Target, a host attachment protein from Paracoccaceae (possibly one domain of it): MALLAKGIWIIAAGGERALFLENIGTPDKPKLSLHERAESDGTDMELADRPGRMQDTGKQQLSAMEMTDHDQLARDRFAAQVAAKINKLVTKKGIGRLIVVAPPHTLSVLRSEISDAARKTIMAEIDKDLTHHPLEKIGALVAADIDPL

Starting binder, a nanobody of 124 residues: QVQLQESGGGLVQAGGSLRLSCAASEHTVNFFGLGWFRQAPGKEREFVAAIWVYGSWPYYADSVKGRFTISRDNAKRTQYLQMSSLKPEDTAVYYCAADSRGGPIDREEEYDYWGQGTQVTVSS

The two are predicted to dock like this:
């Protein structure tokens, strides 16, 4: 099994956070090195702190309804920023193999925003938000989730 | 040794269709990218189509976009190239390939395993 060969990158993203990781270990003992942590920094936090934009101070509103409006726009913007970072990473560092790990909506935005050059390098997509796990666990979960043919 | 074997080539009229198949002789644990390349007489081998086994993003050369479809059947460990609206310039030997290296999926130097090729001839 060589999916997590040394030098393969993992982009783990959620709605508000993304981790840009490289496996510097072996396929049998992955060791992920964190190159960058990206966070949704201005839109969600500023909106929560800026009363002029928001009437909604009820933090107990049902999350499903809120995600169709306000929160989805913020997640879409963040996912587009992650895609731009991926595109830049591929062209600047010449990275040839990527694994993208993200929830379904984030993956959908990434598919629409990723350049052709980056698409050629995305060898696997995993439909999960792993951004809150320790790096060692992220490596193990990715390896367990993907079987070679 | 792993061997790839293409099938489904032949002679077809312009505007026609063919479906190429590529099967591995035995299980391989390291196939992550699957591709098709072709070589016309007197020309260099060129990229046609590819897909990562665990990805959802097939990639095609501009000359075949909208006419060719790459697919795979993981249970049979077989990949396919459906060719439609064939043109005389599609005449070539078609090779399937499987990758075990890193790098962009459309570069032939990234593929370690190759079939022997199958002839596709498109008459006008």
């Amino acid at each position: 099994m060589a999916l997590l060969a040394k030098g393969i990158w993992i982009i783990a993203a959620g709605g508000e956070r993304a981790l840009f990781l490289e496996n510097i270990g072996t396929p049998d003992k992955p060791k992920l090195s964190l190159h960058e942590r990206a966070e949704s920094d201005g839109t969600d936090m500023e909106l929560a702190d800026r009363p002029g934009r928001m009437q909604d101070t009820g933090k107990q509103q049902l999350s499903a309804m809120e995600m169709t409006d306000h929160d989805q726009l913020a997640r879409d913007r963040f996912a587009a920023q992650v895609a731009a970072k991926i595109n830049k990473l591929v062209t600047k560092k010449g990275i040839g193999r990527l694994i993208v790990v993200a929830p379904p909506h984030t993956l959908s935005v990434l598919r629409s925003e990723i350049s052709d050059a980056a698409r050629k390098t995305i060898m696997a997509e995993i439909d999960k938000d792993l951004t809150h796990h320790p790096l060692e666990k992220i490596g193990a979960l990715v390896a367990a989730d993907i079987d070679p043919l | 040794q792993v061997q790839l074997q293409e099938s489904g080539g032949g002679l077809v009229q312009a505007g026609g269709s063919l479906r190429l198949s590529c099967a591995a002789s035995e299980h391989t644990v390291n196939f992550f990218g699957l591709g098709w390349f072709r070589q016309a007489p007197g020309k260099e081998r060129e990229f046609v189509a590819a897909i990562w086994v665990y990805g959802s993003w097939p990639y095609y050369a501009d000359s075949v976009k909208g006419r060719f479809t790459i697919s795979r059947d993981n249970a049979k460990r077989t990949q396919y190239l459906q060719m439609s609206s064939l043109k005389p310039e599609d005449t070539a030997v078609y090779y399937c390939a499987a990758d075990s290296r890193g790098g962009p999926i459309d570069r032939e130097e990234e593929y370690d395993y190759w079939g022997q090729g199958t002839q596709v001839t498109v008459s006008s």

The target site combined strand residues (Ile8, Arg97, Ile99, Ala124, Glu125), helical residues (Arg119 to Thr121, Asp145, Ile146) and loop residues (Met1, Leu3, Gly96, Ile122, Met123, Asp147, Pro148). Numbering runs sequentially along each chain, without an antibody scheme.

All structures and binding effects described here were predicted by computer, not measured. Each mutant was made from and compared with the parent sequence, the best design up to that point. The first parent was the starting nanobody, which had no reliable binding pose.

## Mutant 1: positions 56 and 99

Ser56 to Thr in CDR2, with Asp99 to Phe in CDR3, was predicted to be harmless but no help. One edit added a methyl group and the other replaced a charge with a ring. Neither design settled convincingly on the target, leaving no contacts to compare, and the parent sequence stayed.

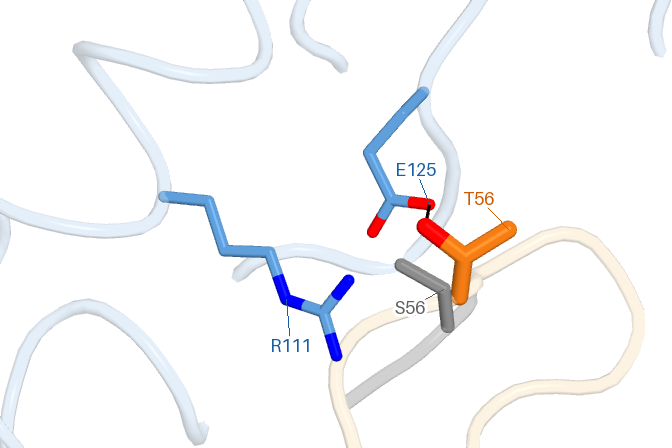
Ser56 to Thr with target Arg111 and Glu125, showing the old side chain in gray, the new in orange and target residues in blue. Each close-up shows one of several predicted models, with close polar atoms joined by dashes; the text follows the consensus of the predictions, so the two can differ.

## Mutant 2: positions 28, 103 and 105

Thr28 to Gln in CDR1, plus Gly103 to Asp and Ile105 to Trp in CDR3, came out behind in the prediction. All three enlarged a side chain, but the pose remained uncertain, so contacts could not explain the decline. The edits were dropped.

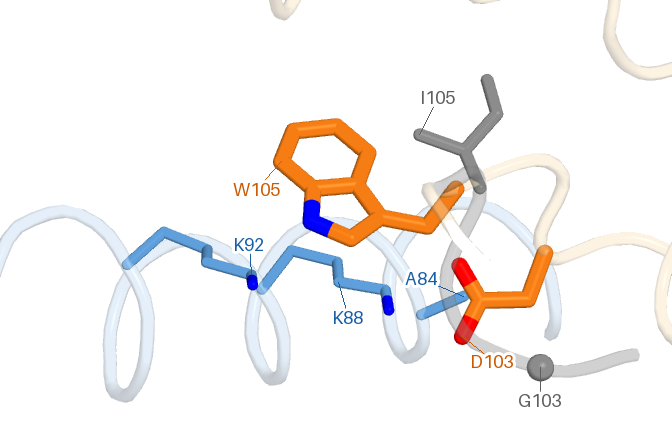
Gly103 to Asp and Ile105 to Trp with target Ala84, Lys88 and Lys92, the old binder overlaid on the new pose.

## Mutant 3: positions 54, 56 and 100

Tyr54 to His and Ser56 to Gly in CDR2, with Ser100 to Pro in CDR3, were expected to enhance affinity. A credible pose appeared, with His54 resting against target Leu3 and Pro148, and Gly56 forming a backbone-to-backbone hydrogen bond with target Met123. Pro100 made no lasting contact.

Glycine's flexibility may have let the backbones meet, and proline may have stiffened CDR3, but the credit could not be divided. All three edits entered the parent sequence.

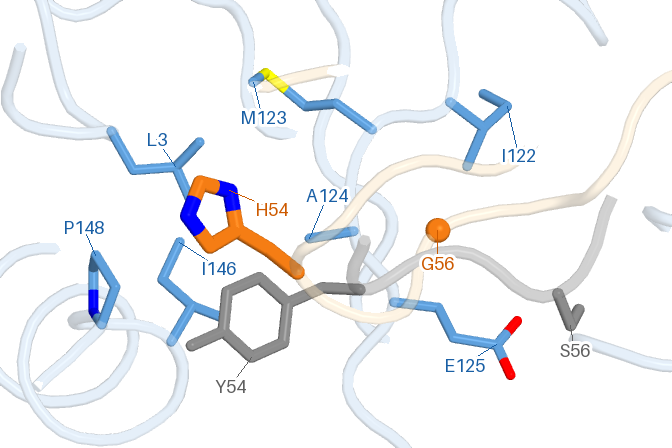
Tyr54 to His and Ser56 to Gly with target Leu3, Ile122 to Glu125, Ile146 and Pro148.

## Mutant 4: positions 54 and 59

His54 to Tyr and Tyr59 to Phe, both in CDR2, left predicted affinity about level. Tyr54 lay against target Leu3 and Pro148 just as histidine had, suggesting that either ring suited this spot. Phe59, lacking the hydroxyl, kept contact with target Asp116 and Lys120 but lost Arg119. Neither edit was kept.

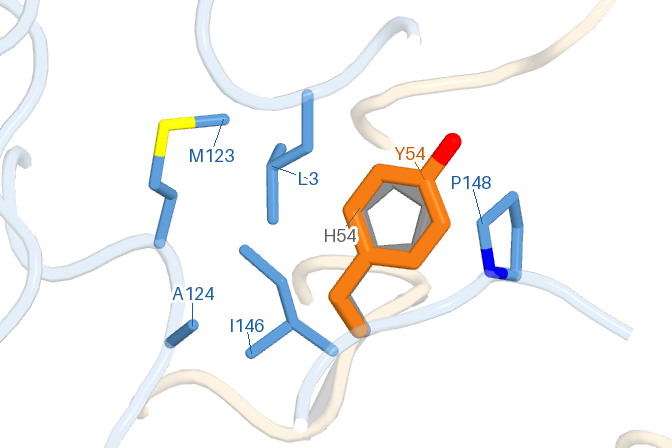
His54 to Tyr with target Leu3, Met123, Ala124, Ile146 and Pro148.

## Mutant 5: positions 52 and 57

The CDR2 edits Trp52 to Arg and Trp57 to Tyr were together predicted to be helpful. Arg52 preserved tryptophan's hydrogen bonds to the target backbone at Lys120 and Ile122 and its packing against Ile122 and Met123, losing Thr121. Trp57 had spread across target Leu110, Arg111, Ile114, Arg119 and Ile122, hydrogen-bonding to Glu125 and the Ile122 backbone. The smaller Tyr57 only packed against and hydrogen-bonded to Arg119.

The pose also shifted. Binder His54 left target Leu3 and Pro148 for Ala124 and a hydrogen bond to the Ile146 backbone, while binder Asn30 reached Pro148. Binder Asp62 moved away from the like-charged target Asp116. This reseating may have outweighed the lost packing, and both edits were carried forward.

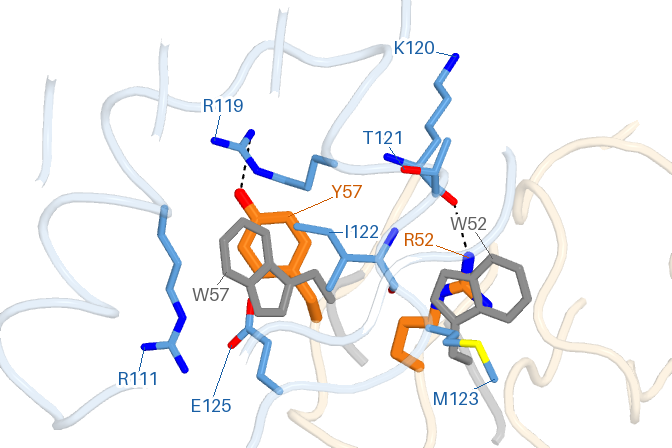
Trp52 to Arg and Trp57 to Tyr with target Arg111, Arg119 to Met123 and Glu125.

## Mutant 6: positions 52, 57 and 106

Arg52 to Pro and Tyr57 to Lys in CDR2, with Asp106 to Lys in CDR3, were expected to reduce affinity greatly. No dependable pose remained. Proline could not reproduce the hydrogen bonds of Arg52, and Lys57 put a positive charge where tyrosine had met target Arg119. Lys106 reversed the charge that had formed a salt bridge with target Lys120. Any of these could have contributed, and none was kept.

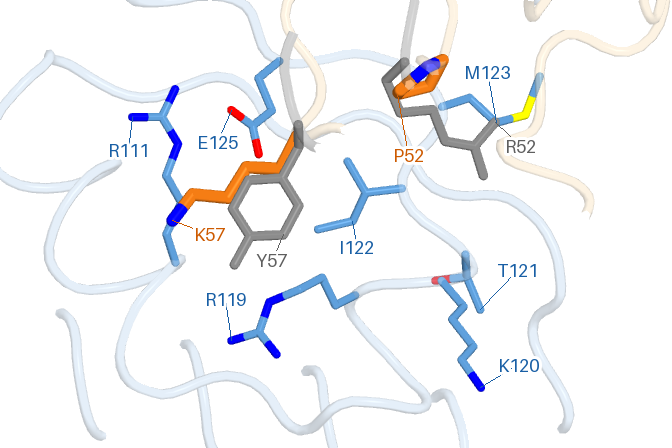
Arg52 to Pro and Tyr57 to Lys with target Arg111, Arg119 to Met123 and Glu125.

## Mutant 7: positions 103 and 104

With Gly103 to Asp and Pro104 to Ala in CDR3, the mutant came out behind in the prediction. Gly103 had only brushed the target, whereas Asp103 formed a salt bridge with target Arg97. Ala104 lost proline's contact with target Gly96.

The binder shifted, bringing its Arg101 against target Met1 but separating its Phe32 from Met123. Hydrogen bonds from binder Tyr57 to target Arg119 and from binder Ile105 to target Lys120 also broke. The new salt bridge apparently did not make up for these losses, and the parent sequence stayed.

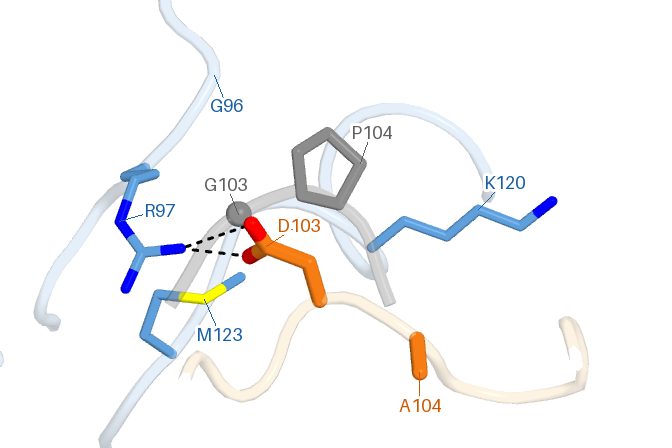
Gly103 to Asp and Pro104 to Ala with target Gly96, Arg97, Lys120 and Met123.

## Mutant 8: positions 32, 102 and 105

Phe32 to Ile in CDR1, with Gly102 to Ile and Ile105 to Trp in CDR3, was predicted to be very harmful. The pose became unreliable. Phe32 had packed against hydrophobic target Leu3, Met123 and Ile146, which a shorter, branched side chain might cover poorly. Gly102 had skimmed target Gly96, Arg97, Thr121 and Met123, and Ile105 had lain against target Lys120, so extra bulk may have crowded either spot. The mutant was discarded.

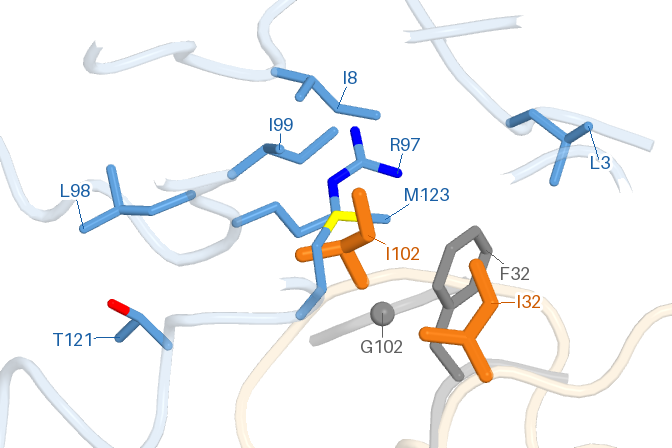
Gly102 to Ile and Phe32 to Ile, overlaid on the parent's pose, with target Leu3, Ile8, Arg97 to Ile99, Thr121 and Met123.

## Mutant 9: positions 28 and 106

Thr28 to Asn in CDR1 and Asp106 to Tyr in CDR3 fell far behind in the prediction, with no trustworthy pose. Thr28 had made no persistent target contact, whereas Asp106 had packed and paired with target Lys120. Losing that salt bridge was the likelier cause, although the edits were not tested separately. Both were dropped.

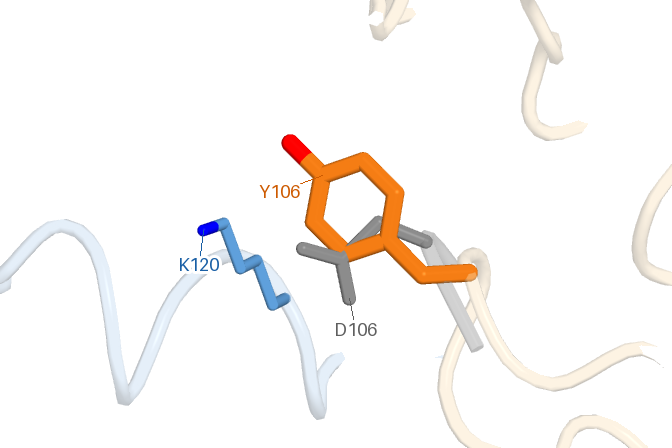
Asp106 to Tyr with target Lys120.

## Mutant 10: positions 59, 102 and 106

Tyr59 to Lys in CDR2, plus Gly102 to Ile and Asp106 to Gln in CDR3, was expected to reduce affinity sharply. The binder could no longer be placed reliably. Tyr59 had rested on target Arg119 and Lys120, which might repel a lysine. Neutral Gln106 could not keep the salt bridge to Lys120, and Ile102 added bulk close to the target. The parent sequence was retained.

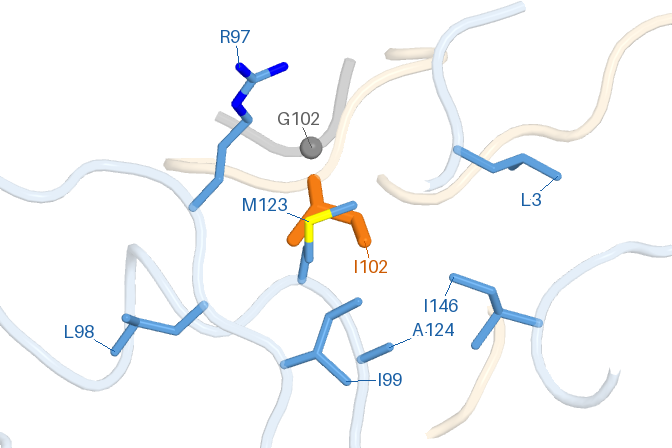
Gly102 to Ile, overlaid on the parent's pose, with target Leu3, Arg97 to Ile99, Met123, Ala124 and Ile146.

## Mutant 11: positions 102 and 105

In CDR3, Gly102 to Arg and Ile105 to Phe were predicted to be severely harmful. Arginine brought size and positive charge where glycine had grazed target Arg97. Phenylalanine could in principle keep the backbone hydrogen bond from Ile105 to target Lys120, but its ring may have disturbed the fit. No convincing pose survived, and neither edit was adopted.

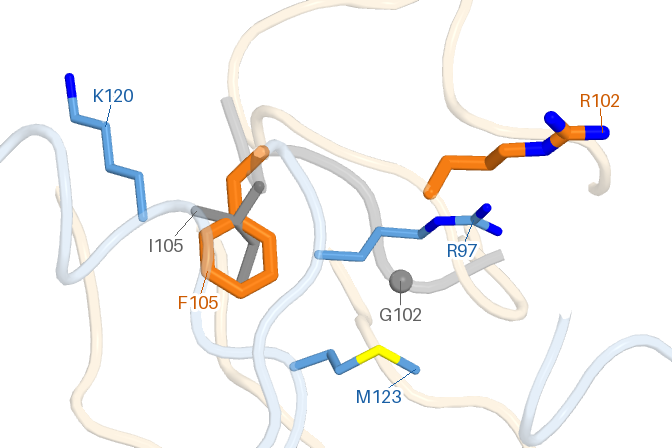
Gly102 to Arg and Ile105 to Phe, overlaid on the parent's pose, with target Arg97, Lys120 and Met123.

## Mutant 12: positions 29, 57 and 105

Val29 to Ala in CDR1, Tyr57 to Lys in CDR2 and Ile105 to Leu in CDR3 came out far behind in the prediction. The pose was again uncertain. Val29 had no stable target contact, and leucine changed mainly the branching beside target Lys120. Repulsion between Lys57 and target Arg119 was plausible, though the milder edits could also have altered loop shape. All were discarded.

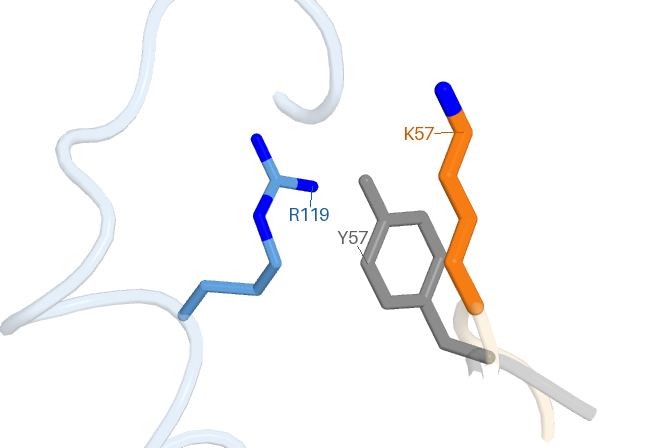
Tyr57 to Lys with target Arg119.

## Mutant 13: positions 52 and 99

Arg52 to Trp in CDR2, with Asp99 to Asn in CDR3, was expected to enhance affinity. The restored tryptophan packed against target Lys120 as well as Ile122 and Met123, keeping the hydrogen bond to the Ile122 backbone but losing that to Lys120. Position 99 had no regular target contact before or after.

Binder Phe32 gained target Ile8, binder Asn30 traded target Pro148 for a hydrogen bond to Asp147, and binder Pro104 eased off target Gly96. A neutral ring may have suited this basic, partly hydrophobic stretch better than arginine, though Asn99 could have helped indirectly. Both edits joined the parent sequence.

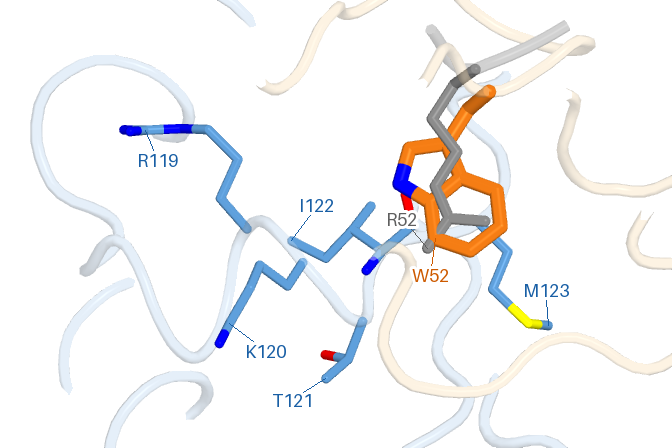
Arg52 to Trp with target Arg119 to Met123.

## Mutant 14: positions 30, 32 and 102

Asn30 to Leu and Phe32 to Gln in CDR1, with Gly102 to Leu in CDR3, were predicted to be very harmful. Leu30 could not keep the side-chain hydrogen bond to target Asp147. Polar Gln32 replaced a ring nestled among target Leu3, Ile8, Ile99, Met123 and Ile146, and Leu102 added bulk near target Arg97 and Met123. Each may have helped unsettle the pose, and the mutant was set aside.

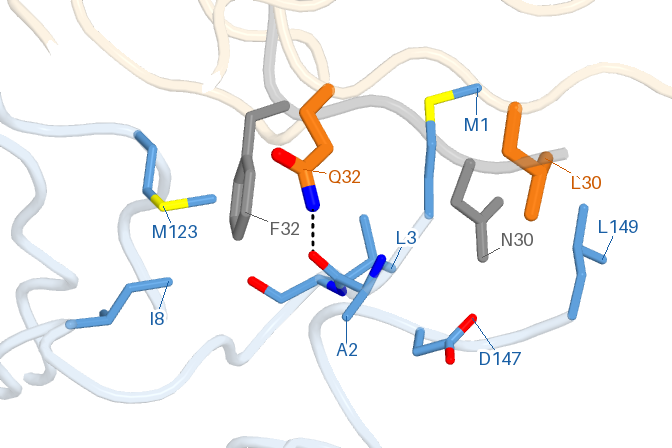
Phe32 to Gln and Asn30 to Leu with target Met1 to Leu3, Ile8, Met123, Asp147 and Leu149.

## Mutant 15: positions 32, 57 and 106

A large reduction in affinity was expected from Phe32 to Trp in CDR1, Tyr57 to Asp in CDR2 and Asp106 to Trp in CDR3. No firm pose emerged. Tyr57 had no steady contact in this parent, which pointed toward the other edits. Trp32 may have fitted the hydrophobic patch poorly, and Trp106 removed the charge paired with target Lys120. None was carried forward.

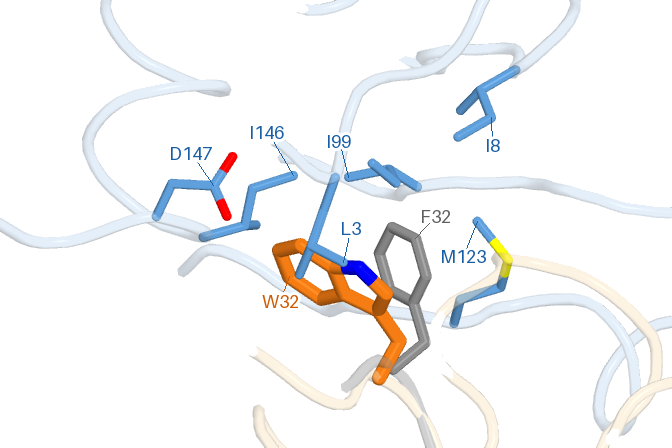
Phe32 to Trp, overlaid on the parent's pose, with target Leu3, Ile8, Ile99, Met123, Ile146 and Asp147.

## Mutant 16: positions 31, 100 and 104

Phe31 to Leu in CDR1, with Pro100 to Glu and Pro104 to Leu in CDR3, came out far behind in the prediction. Phe31 and Pro100 had both brushed target Leu3. Leu31 instead packed against target Leu149, Glu100 made no lasting contact, and Leu104, like proline, touched the target only lightly.

Binder Arg101 and Gly103 gained hydrogen bonds through their backbones to target Arg97 and Gly96, but the two like-charged arginines came close. Binder Asn30 and Phe32 both lost target Leu3, and Asn30 lost Asp147. Removing two prolines may have reshaped CDR3 at the expense of CDR1. The parent sequence stayed.

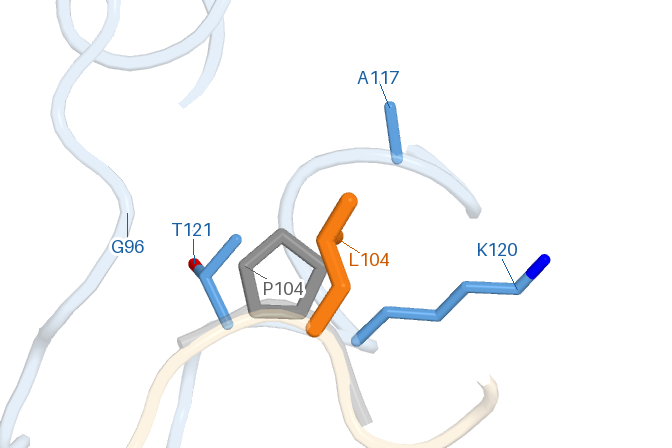
Pro104 to Leu with target Gly96, Ala117, Lys120 and Thr121.

## Mutant 17: positions 30, 32 and 103

Asn30 to Thr and Phe32 to Tyr in CDR1, with Gly103 to Phe in CDR3, were predicted to be strongly harmful. The pose lost its definition. The shorter Thr30 may have missed target Asp147, and Tyr32 brought a hydroxyl to a hydrophobic patch. Phe103 added a ring where glycine had skirted target Gly96, Arg97, Lys120 and Met123. The edits were dropped.

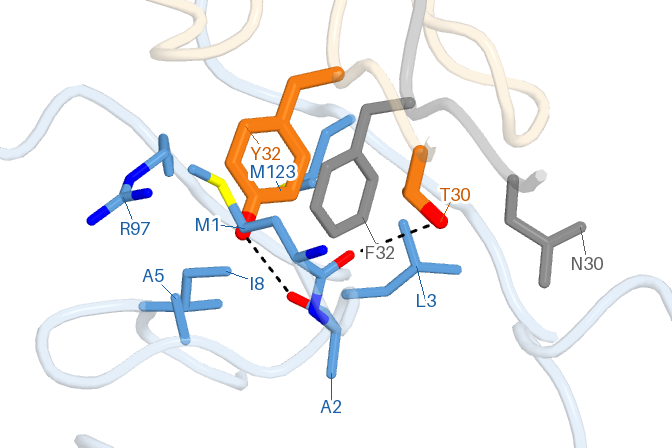
Phe32 to Tyr and Asn30 to Thr with target Met1 to Leu3, Ala5, Ile8, Arg97 and Met123.

## What the target wants from a binder

The best design was mutant 13: QVQLQESGGGLVQAGGSLRLSCAASEHTVNFFGLGWFRQAPGKEREFVAAIWVHGGYPYYADSVKGRFTISRDNAKRTQYLQMSSLKPEDTAVYYCAANPRGGPIDREEEYDYWGQGTQVTVSS

It carried Tyr54 to His, Ser56 to Gly, Trp57 to Tyr, Asp99 to Asn and Ser100 to Pro. It came out far ahead of the start in the prediction, with moderate confidence in its interface.

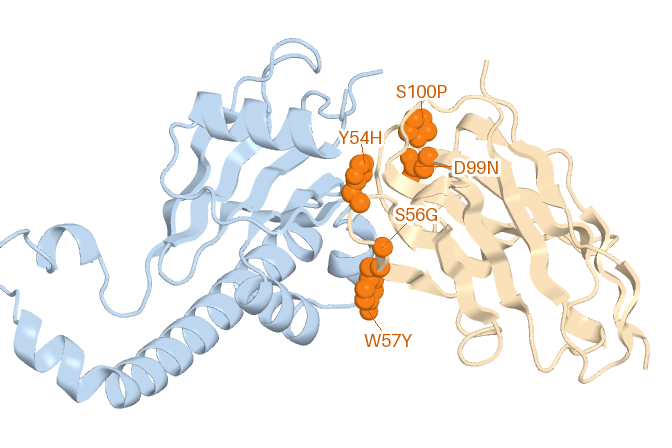
The final complex, with the target pale blue, the binder pale orange and side chains differing from the start as orange spheres.

The predictions favored binder Phe32 on the hydrophobic patch of target Leu3, Ile8, Ile99, Met123 and Ile146, with Asn30 alongside to hydrogen-bond to target Asp147. In CDR2, they favored Trp52 against target Lys120, Ile122 and Met123, and a ring at position 54, where histidine packed on target Ala124 and Ile146 and hydrogen-bonded to the Glu125 and Ile146 backbones. Target Lys120 was held by the binder's aromatic Tyr59, the side chain and backbone of Ile105, and the negative charge of Asp106.

The predictions disfavored mutants that replaced binder Phe32, Ile105 or Asp106, enlarged Gly102 or Gly103, removed the CDR3 prolines, or put lysine near target Arg119 and Lys120. Because every mutant combined edits, these preferences remained inferences. Overall, the predictions favored covering the hydrophobic patch, pairing with the exposed target backbone and offering Lys120 an acid, while avoiding added bulk or positive charge beside the target's basic residues.